Interviewer: The target is a cupin type-1 domain-containing protein from Actinomycetes, with this sequence: MDVKFDPERHIRNIYREPAVALLSPHGEVLRGISGTSGASEEFPAAQEIGVDRIVMQPGSAFELHTHPGAHILYVLRARGLIHVDGTDYEMTEGDTVYVPAHYAHGVRTHPDAEGPVEFLAFGIPHMPLDSPHRMSLVAP

The starting design is a minibinder of 85 residues: MRKTRFEREEDRRRDRKWRLNDAFNEALYDLGDVVKANFDDGSPGARRAVEAAYRRARRAADALGKRSLLAGADWVRASYLRSLQ

Co-folded model of the target and the binder:
Amino acid sequence: MDVKFDPERHIRNIYREPAVALLSPHGEVLRGISGTSGASEEFPAAQEIGVDRIVMQPGSAFELHTHPGAHILYVLRARGLIHVDGTDYEMTEGDTVYVPAHYAHGVRTHPDAEGPVEFLAFGIPHMPLDSPHRMSLVAP
Amino acid sequence: MRKTRFEREEDRRRDRKWRLNDAFNEALYDLGDVVKANFDDGSPGARRAVEAAYRRARRAADALGKRSLLAGADWVRASYLRSLQ
Repeated sequence: MDVKFDPERHIRNIYREPAVALLSPHGEVLRGISGTSGASEEFPAAQEIGVDRIVMQPGSAFELHTHPGAHILYVLRARGLIHVDGTDYEMTEGDTVYVPAHYAHGVRTHPDAEGPVEFLAFGIPHMPLDSPHRMSLVAP
Repeated sequence: MRKTRFEREEDRRRDRKWRLNDAFNEALYDLGDVVKANFDDGSPGARRAVEAAYRRARRAADALGKRSLLAGADWVRASYLRSLQ
């Protein structure tokens, strides 16, 4: 089945779209973390891949969690930390970070970050930013 | 430098979208705060406070025309309701 290409729906500049506040899997508002979904948001039935721009203000964090799909992060701005198996790893502008499906990780801003950490998060398959099942918190 | 009529109209549309989005984020933060303040509290007053904040967030989401944001407000309200179980 062919989707007819429509520039008004298939092309989206994520910098011309405001970012919305994100929620934890428990429905708590994640202060300091917001996101803007890429063009695939217009096509909810086609969830093979998607991309979100995530903005994390200094001091904000994603707690340790998993995703049902794989993610690739691409750091757009500033410095973040990704936490895996008890260790923090720095991720800076231009880094790509491969996070396999179901792999436990956390993300936070670097303590010395002077501004928001921004990255793209590609989901394969993609889950919407507002899905309560996008992330599952990891039990201690 | 003076903008054209078309450029001024586009600026107004963009500015309105950003204002509505800011209003939604504020409403969602307020809902989150109200839910936190009333967690586990099933009294009629607590329920009314959460419902009022929820309706404001829903109206803000509806004004943006994005159904996914409606679901977000619903999820925050649902977290309060789960706390009463």

Where do the two meet?

Designer: Mostly along a loop of the target, from about E17 to R31, which mixes small nonpolar side chains, accessible backbone and a few charges. The binder's helix 1 runs along it, with salt bridges to target E17 and R31, while helix 3 covers the stretch from target L23 to G27. All structures and binding changes here are computed, not measured in the lab.

Interviewer: With the starting design as the current lead, how would S79D change the interaction with the target?

Designer: It is predicted to weaken it greatly. Binder S79, on helix 3, only grazes target H26 and G27, and with aspartate there the binder cannot be placed reliably. The new negative charge may be repelled by nearby target E28.

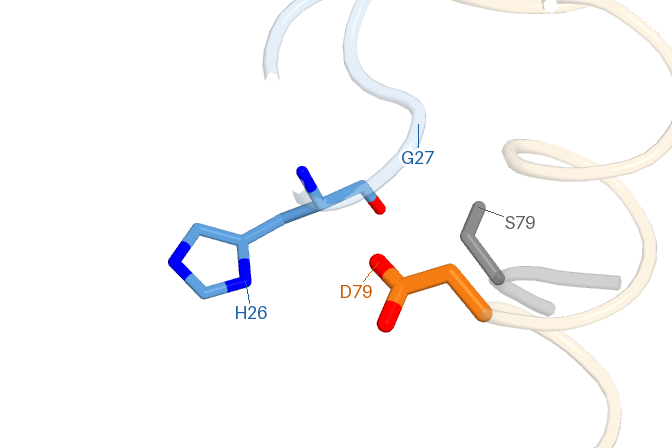
S79D is overlaid on the earlier pose near target H26 and G27, with the old side chain gray, the new one orange and target residues blue. Throughout, dashed lines are the polar contacts of just the one model drawn; the text follows the consensus of the predictions, so the two can differ.

Interviewer: Is K17H a better binder, a worse one or equivalent?

Designer: A far worse binder, by prediction. Binder K17, on helix 1, forms a salt bridge with target E17 and rests against target P18. The variant has no dependable pose. Histidine is shorter and mostly uncharged, so it probably cannot maintain that bridge.

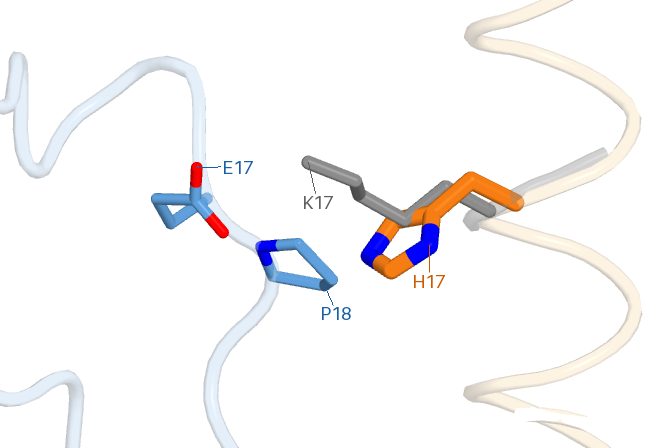
K17H is overlaid on the earlier pose beside target E17 and P18.

Interviewer: What's the likely effect of N21I?

Designer: A large predicted loss in binding. Binder N21, on helix 1, touches target P18 and hydrogen-bonds to the backbone of target A19. An isoleucine side chain cannot make that bond, which may be why the variant's placement is uncertain.

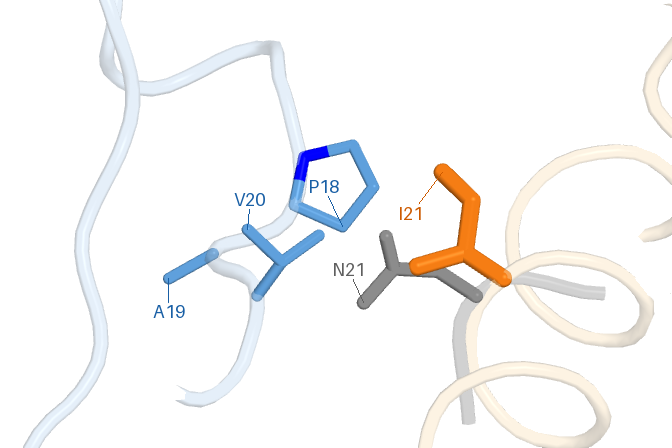
N21I is overlaid on the earlier pose near target P18, A19 and V20.

Interviewer: How would N21M change the interaction?

Designer: It is expected to weaken it, again leaving no clear pose. Methionine is more flexible than isoleucine, but it also lacks the amide that bonds to target A19. Both rounds suggest that nonpolar packing cannot replace this hydrogen bond.

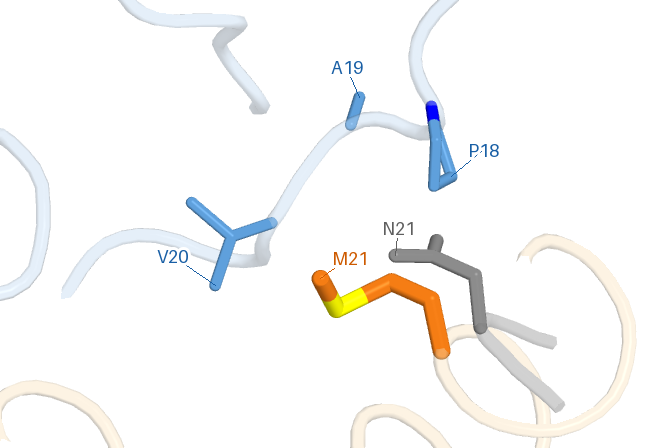
N21M is shown with target P18, A19 and V20.

Interviewer: How does K17F rate: better, worse or equivalent?

Designer: Far worse in predicted binding, with no reliable placement. Phenylalanine could in principle lie against target P18, but it offers target E17 no charge. Together with the histidine result, this points to the salt bridge as lysine's main contribution.

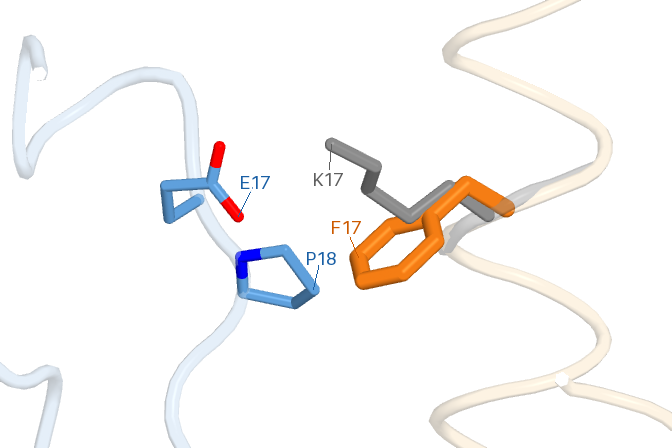
K17F is overlaid on the earlier pose beside target E17 and P18.

Interviewer: What is W18L likely to do?

Designer: It is predicted to reduce binding. Binder W18, on helix 1, lies against target E17 and P18, whereas the leucine variant has no settled pose. Aromatic rings often stack well on proline, and leucine probably supplies too little flat surface.

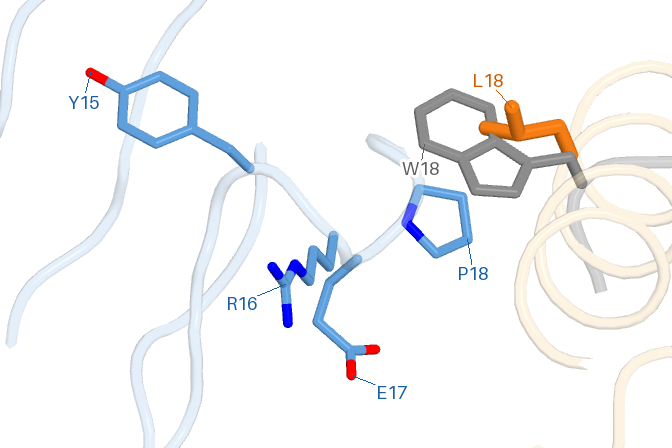
W18L is shown with target Y15, R16, E17 and P18.

Interviewer: How would A71H affect the interaction?

Designer: It would weaken it, according to the prediction. Binder A71, on helix 3, has no consistent contact with the target, and the histidine variant cannot be positioned with confidence. The contacts do not explain this loss.

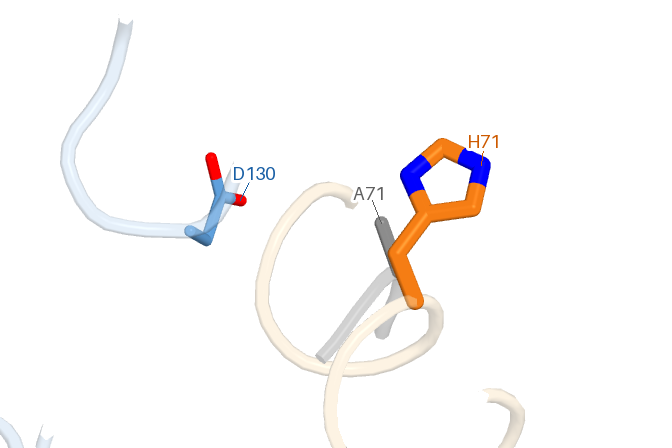
A71H is shown with target D130.

Interviewer: Is W18V better, worse or about the same?

Designer: It is modelled as a worse binder. Tryptophan's packing against target E17 and P18 gives way to an uncertain pose. Like leucine, valine is smaller and has no ring, which supports the idea that this position needs a broad face.

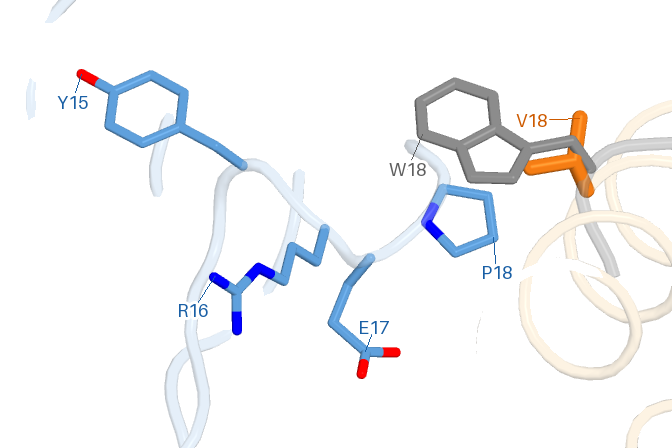
W18V is shown with target Y15, R16, E17 and P18.

Interviewer: What's the likely effect of V76E?

Designer: A large loss in computed binding. Binder V76, on helix 3, sits against target L23, and no dependable pose emerges with glutamate. Pressing a charge against leucine would strip away its water without supplying a partner, a plausible cause.

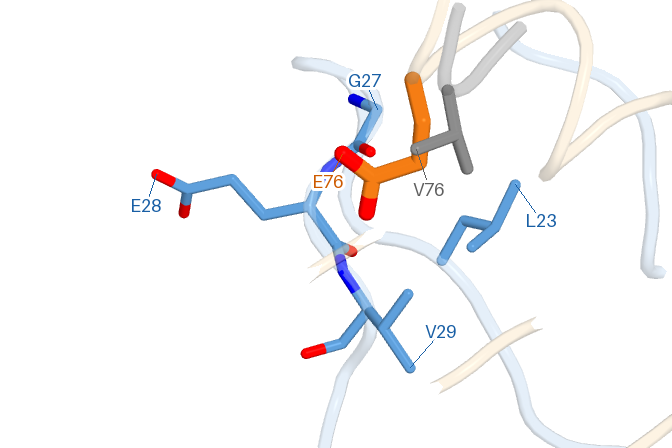
V76E is overlaid on the earlier pose near target L23, G27, E28 and V29.

Interviewer: And how would V76I change the interaction?

Designer: It is predicted to weaken it sharply. Isoleucine keeps the nonpolar character that suits target L23 and adds just one carbon, yet the placement becomes unreliable. The space may be tight, since both replacements are larger than valine.

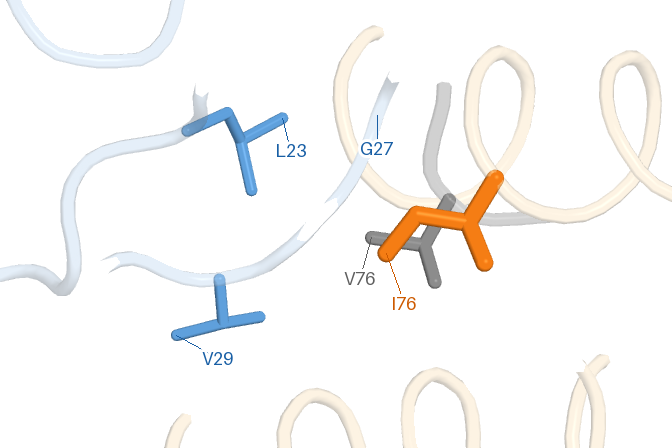
V76I is shown with target L23, G27 and V29.

Interviewer: Evaluate D33Q: better, worse or equivalent?

Designer: Far worse, as modelled. Binder D33, on helix 1, forms a salt bridge with target R31, and the variant lacks a clear pose. Glutamine is polar but neutral, so the negative charge seems to be what matters.

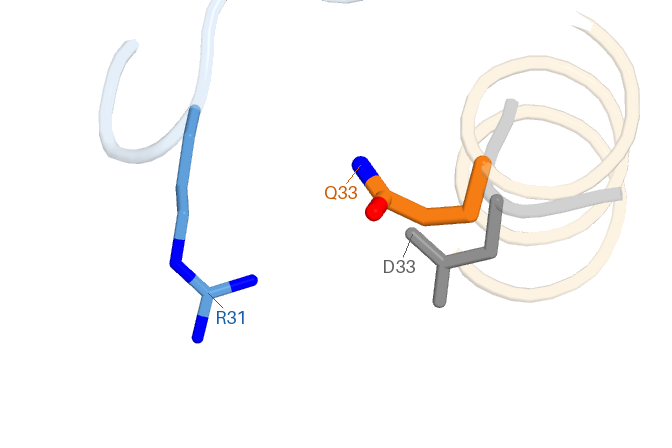
D33Q is shown with target R31.

Interviewer: What should we expect from L28Y?

Designer: A large predicted drop in binding. Binder L28, on helix 1, lightly brushes target A21, L23 and V29. With tyrosine the complex is poorly defined, perhaps because the rigid ring crowds those residues. A light contact need not mean spare room.

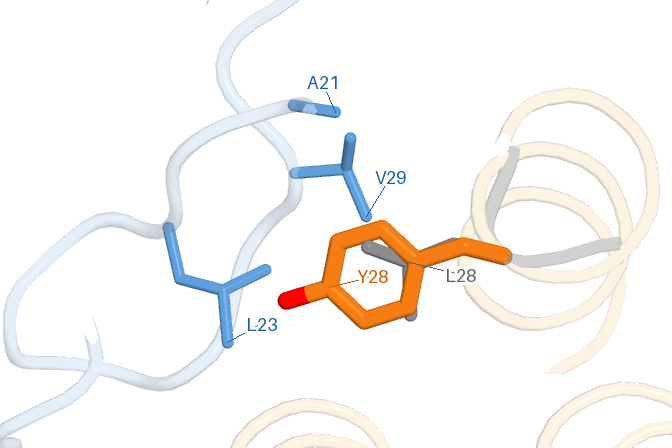
L28Y is overlaid on the earlier pose near target A21, L23 and V29.

Interviewer: How would Y29D alter the interaction?

Designer: It is expected to weaken it greatly. Binder Y29, on helix 1, spreads across target A21, V29 and R31, while the variant has no trustworthy placement. Aspartate might attract the arginine, but it is probably too small and polar to replace the ring's packing.

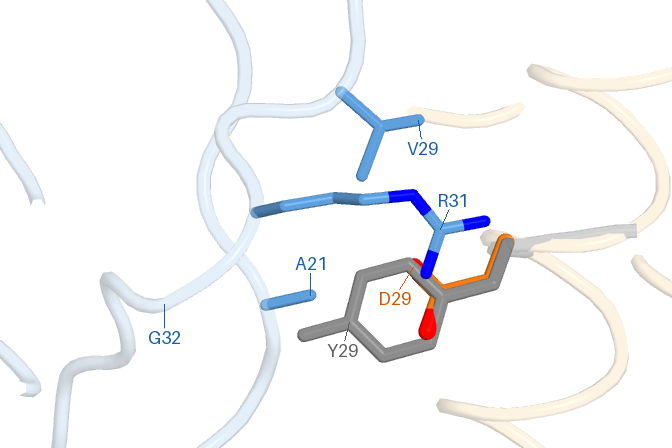
Y29D is overlaid on the earlier pose near target A21, V29, R31 and G32.

Interviewer: Does G32Y make the binder better, worse or equivalent?

Designer: Far worse, by prediction. The binder's G32, on helix 1, just reaches target V29, and tyrosine leaves the pose unresolved. Glycine may let the helix approach more closely than a ring allows. The starting design is still the current lead, with no mutation kept.

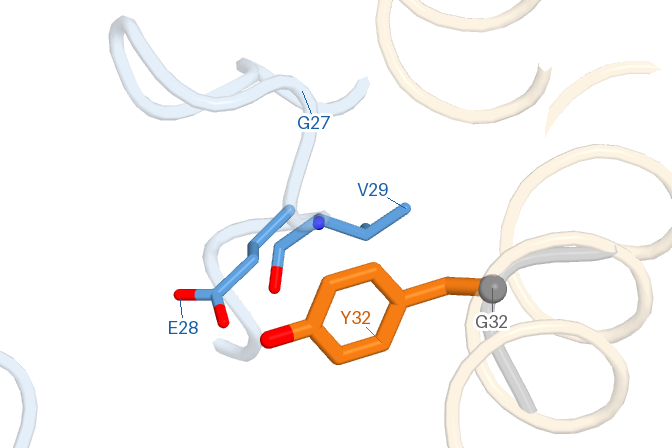
G32Y is overlaid on the earlier pose near target G27, E28 and V29.

Interviewer: What's the likely effect of G72M?

Designer: A predicted gain in binding. Binder G72, on helix 3, hardly meets target L23, whereas methionine packs against target L22, L23 and D130. Its long, flexible side chain appears to fill space that glycine leaves empty, and it may also steady the helix. G72M is carried into the current lead.

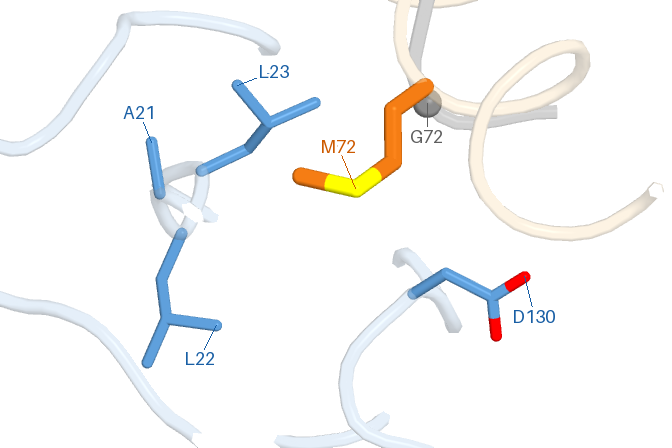
G72M is shown with target A21, L22, L23 and D130.

Interviewer: From there, how would M72I change the interaction?

Designer: It is predicted to weaken it. Isoleucine keeps the contacts with target L23 and D130 but loses target L22. Elsewhere, binder F24 gains packing against target V20, and binder W75 trades target H26 for S131. The shorter, branched side chain may fit this space less well, so the current lead keeps M72.

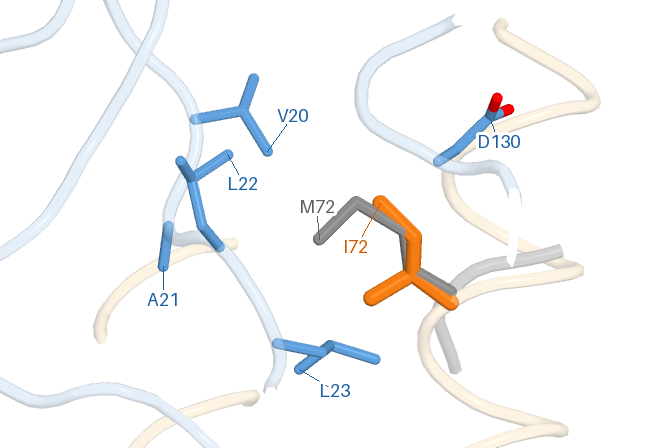
M72I is shown with target V20, A21, L22, L23 and D130.

Interviewer: Is S79R better, worse or equivalent?

Designer: A better binder, as computed. Where serine only skims target H26 and G27, arginine hydrogen-bonds to the backbone of H26, lies along target G27 and E28, and forms a salt bridge with E28. Binder N25 also gains packing against target A21. Reach and complementary charge are the likely reasons, which fits aspartate's poor showing at this position. S79R joins G72M in the current lead.

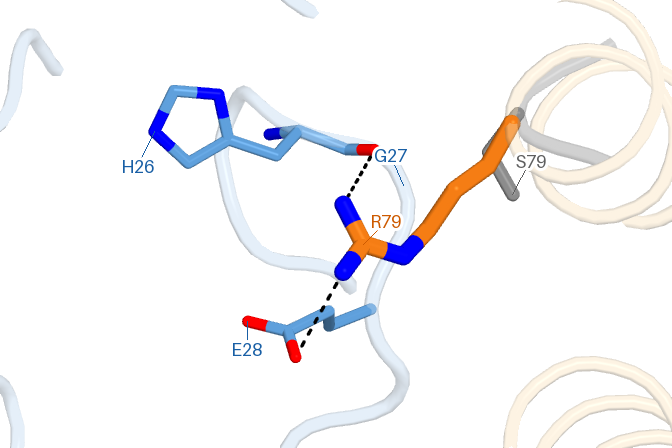
S79R is shown with target H26, G27 and E28.

Interviewer: What is W75R likely to do?

Designer: It is predicted to improve binding. Binder W75, on helix 3, rests on target L23, P25, G27 and P132. Arginine retains only L23 of these, but hydrogen-bonds to the backbones of target S24 and D130.

Other contacts shift too. Binder Y29 gains packing against target G32 and a hydrogen bond to the backbone of target I33, and binder D30 gains a salt bridge with target R31. Binder S68, L69 and M72 lose their contacts with target D130, V20 and L22, respectively. The new polar contacts may outweigh the lost packing, and W75R is kept.

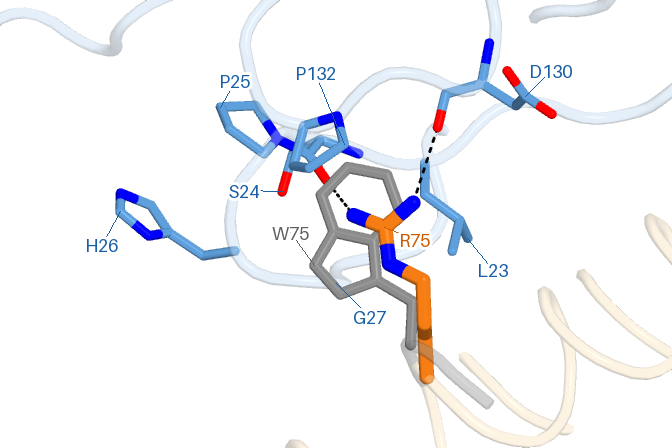
W75R is shown with target L23 through G27, D130 and P132.

Interviewer: Which design comes out best overall?

Designer: G72M/W75R/S79R, which has far better predicted binding than the start and a confidently modelled interface. Its sequence is: MRKTRFEREEDRRRDRKWRLNDAFNEALYDLGDVVKANFDDGSPGARRAVEAAYRRARRAADALGKRSLLAMADRVRARYLRSLQ

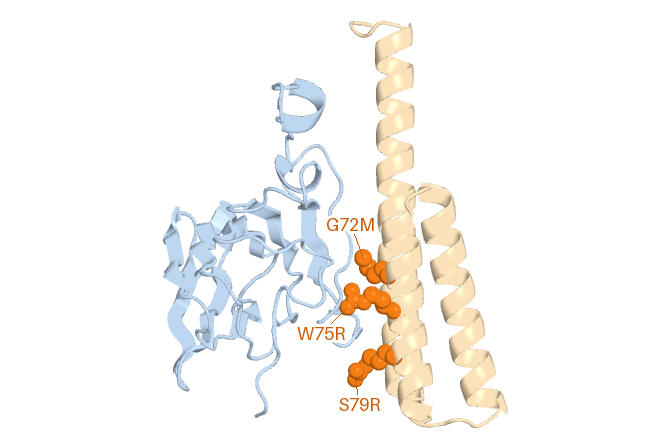
The whole final complex shows the target in pale blue and the binder in pale orange, with the G72M/W75R/S79R side chains as orange spheres.

Interviewer: So what does this target want from a binder?

Designer: The predictions favor matching its charges and hydrogen-bonding to its loop backbone, around closely fitted nonpolar contacts. On binder helix 1, that means positive K17 for target E17, a broad ring at W18 for target P18, and the amides of N21 and N25 for the backbone around target A19 and A21. Binder Y29 supplies a ring across target A21, V29 and R31, while acidic binder D30 and D33 pair with that arginine.

On binder helix 3, they favor flexible M72 and compact V76 against target L23. Arginines at binder positions 75 and 79 reach the target's backbone, and R79 also pairs with target E28.

They disfavor removing the binder's charges at 17 or 33, making 21 nonpolar, giving up the rings at 18 or 29, and placing acids at 76 or 79. Added bulk depends on location: methionine helps at 72, where isoleucine does less well, but tyrosine at 28 or 32, histidine at 71 and even isoleucine at 76 all lower predicted binding.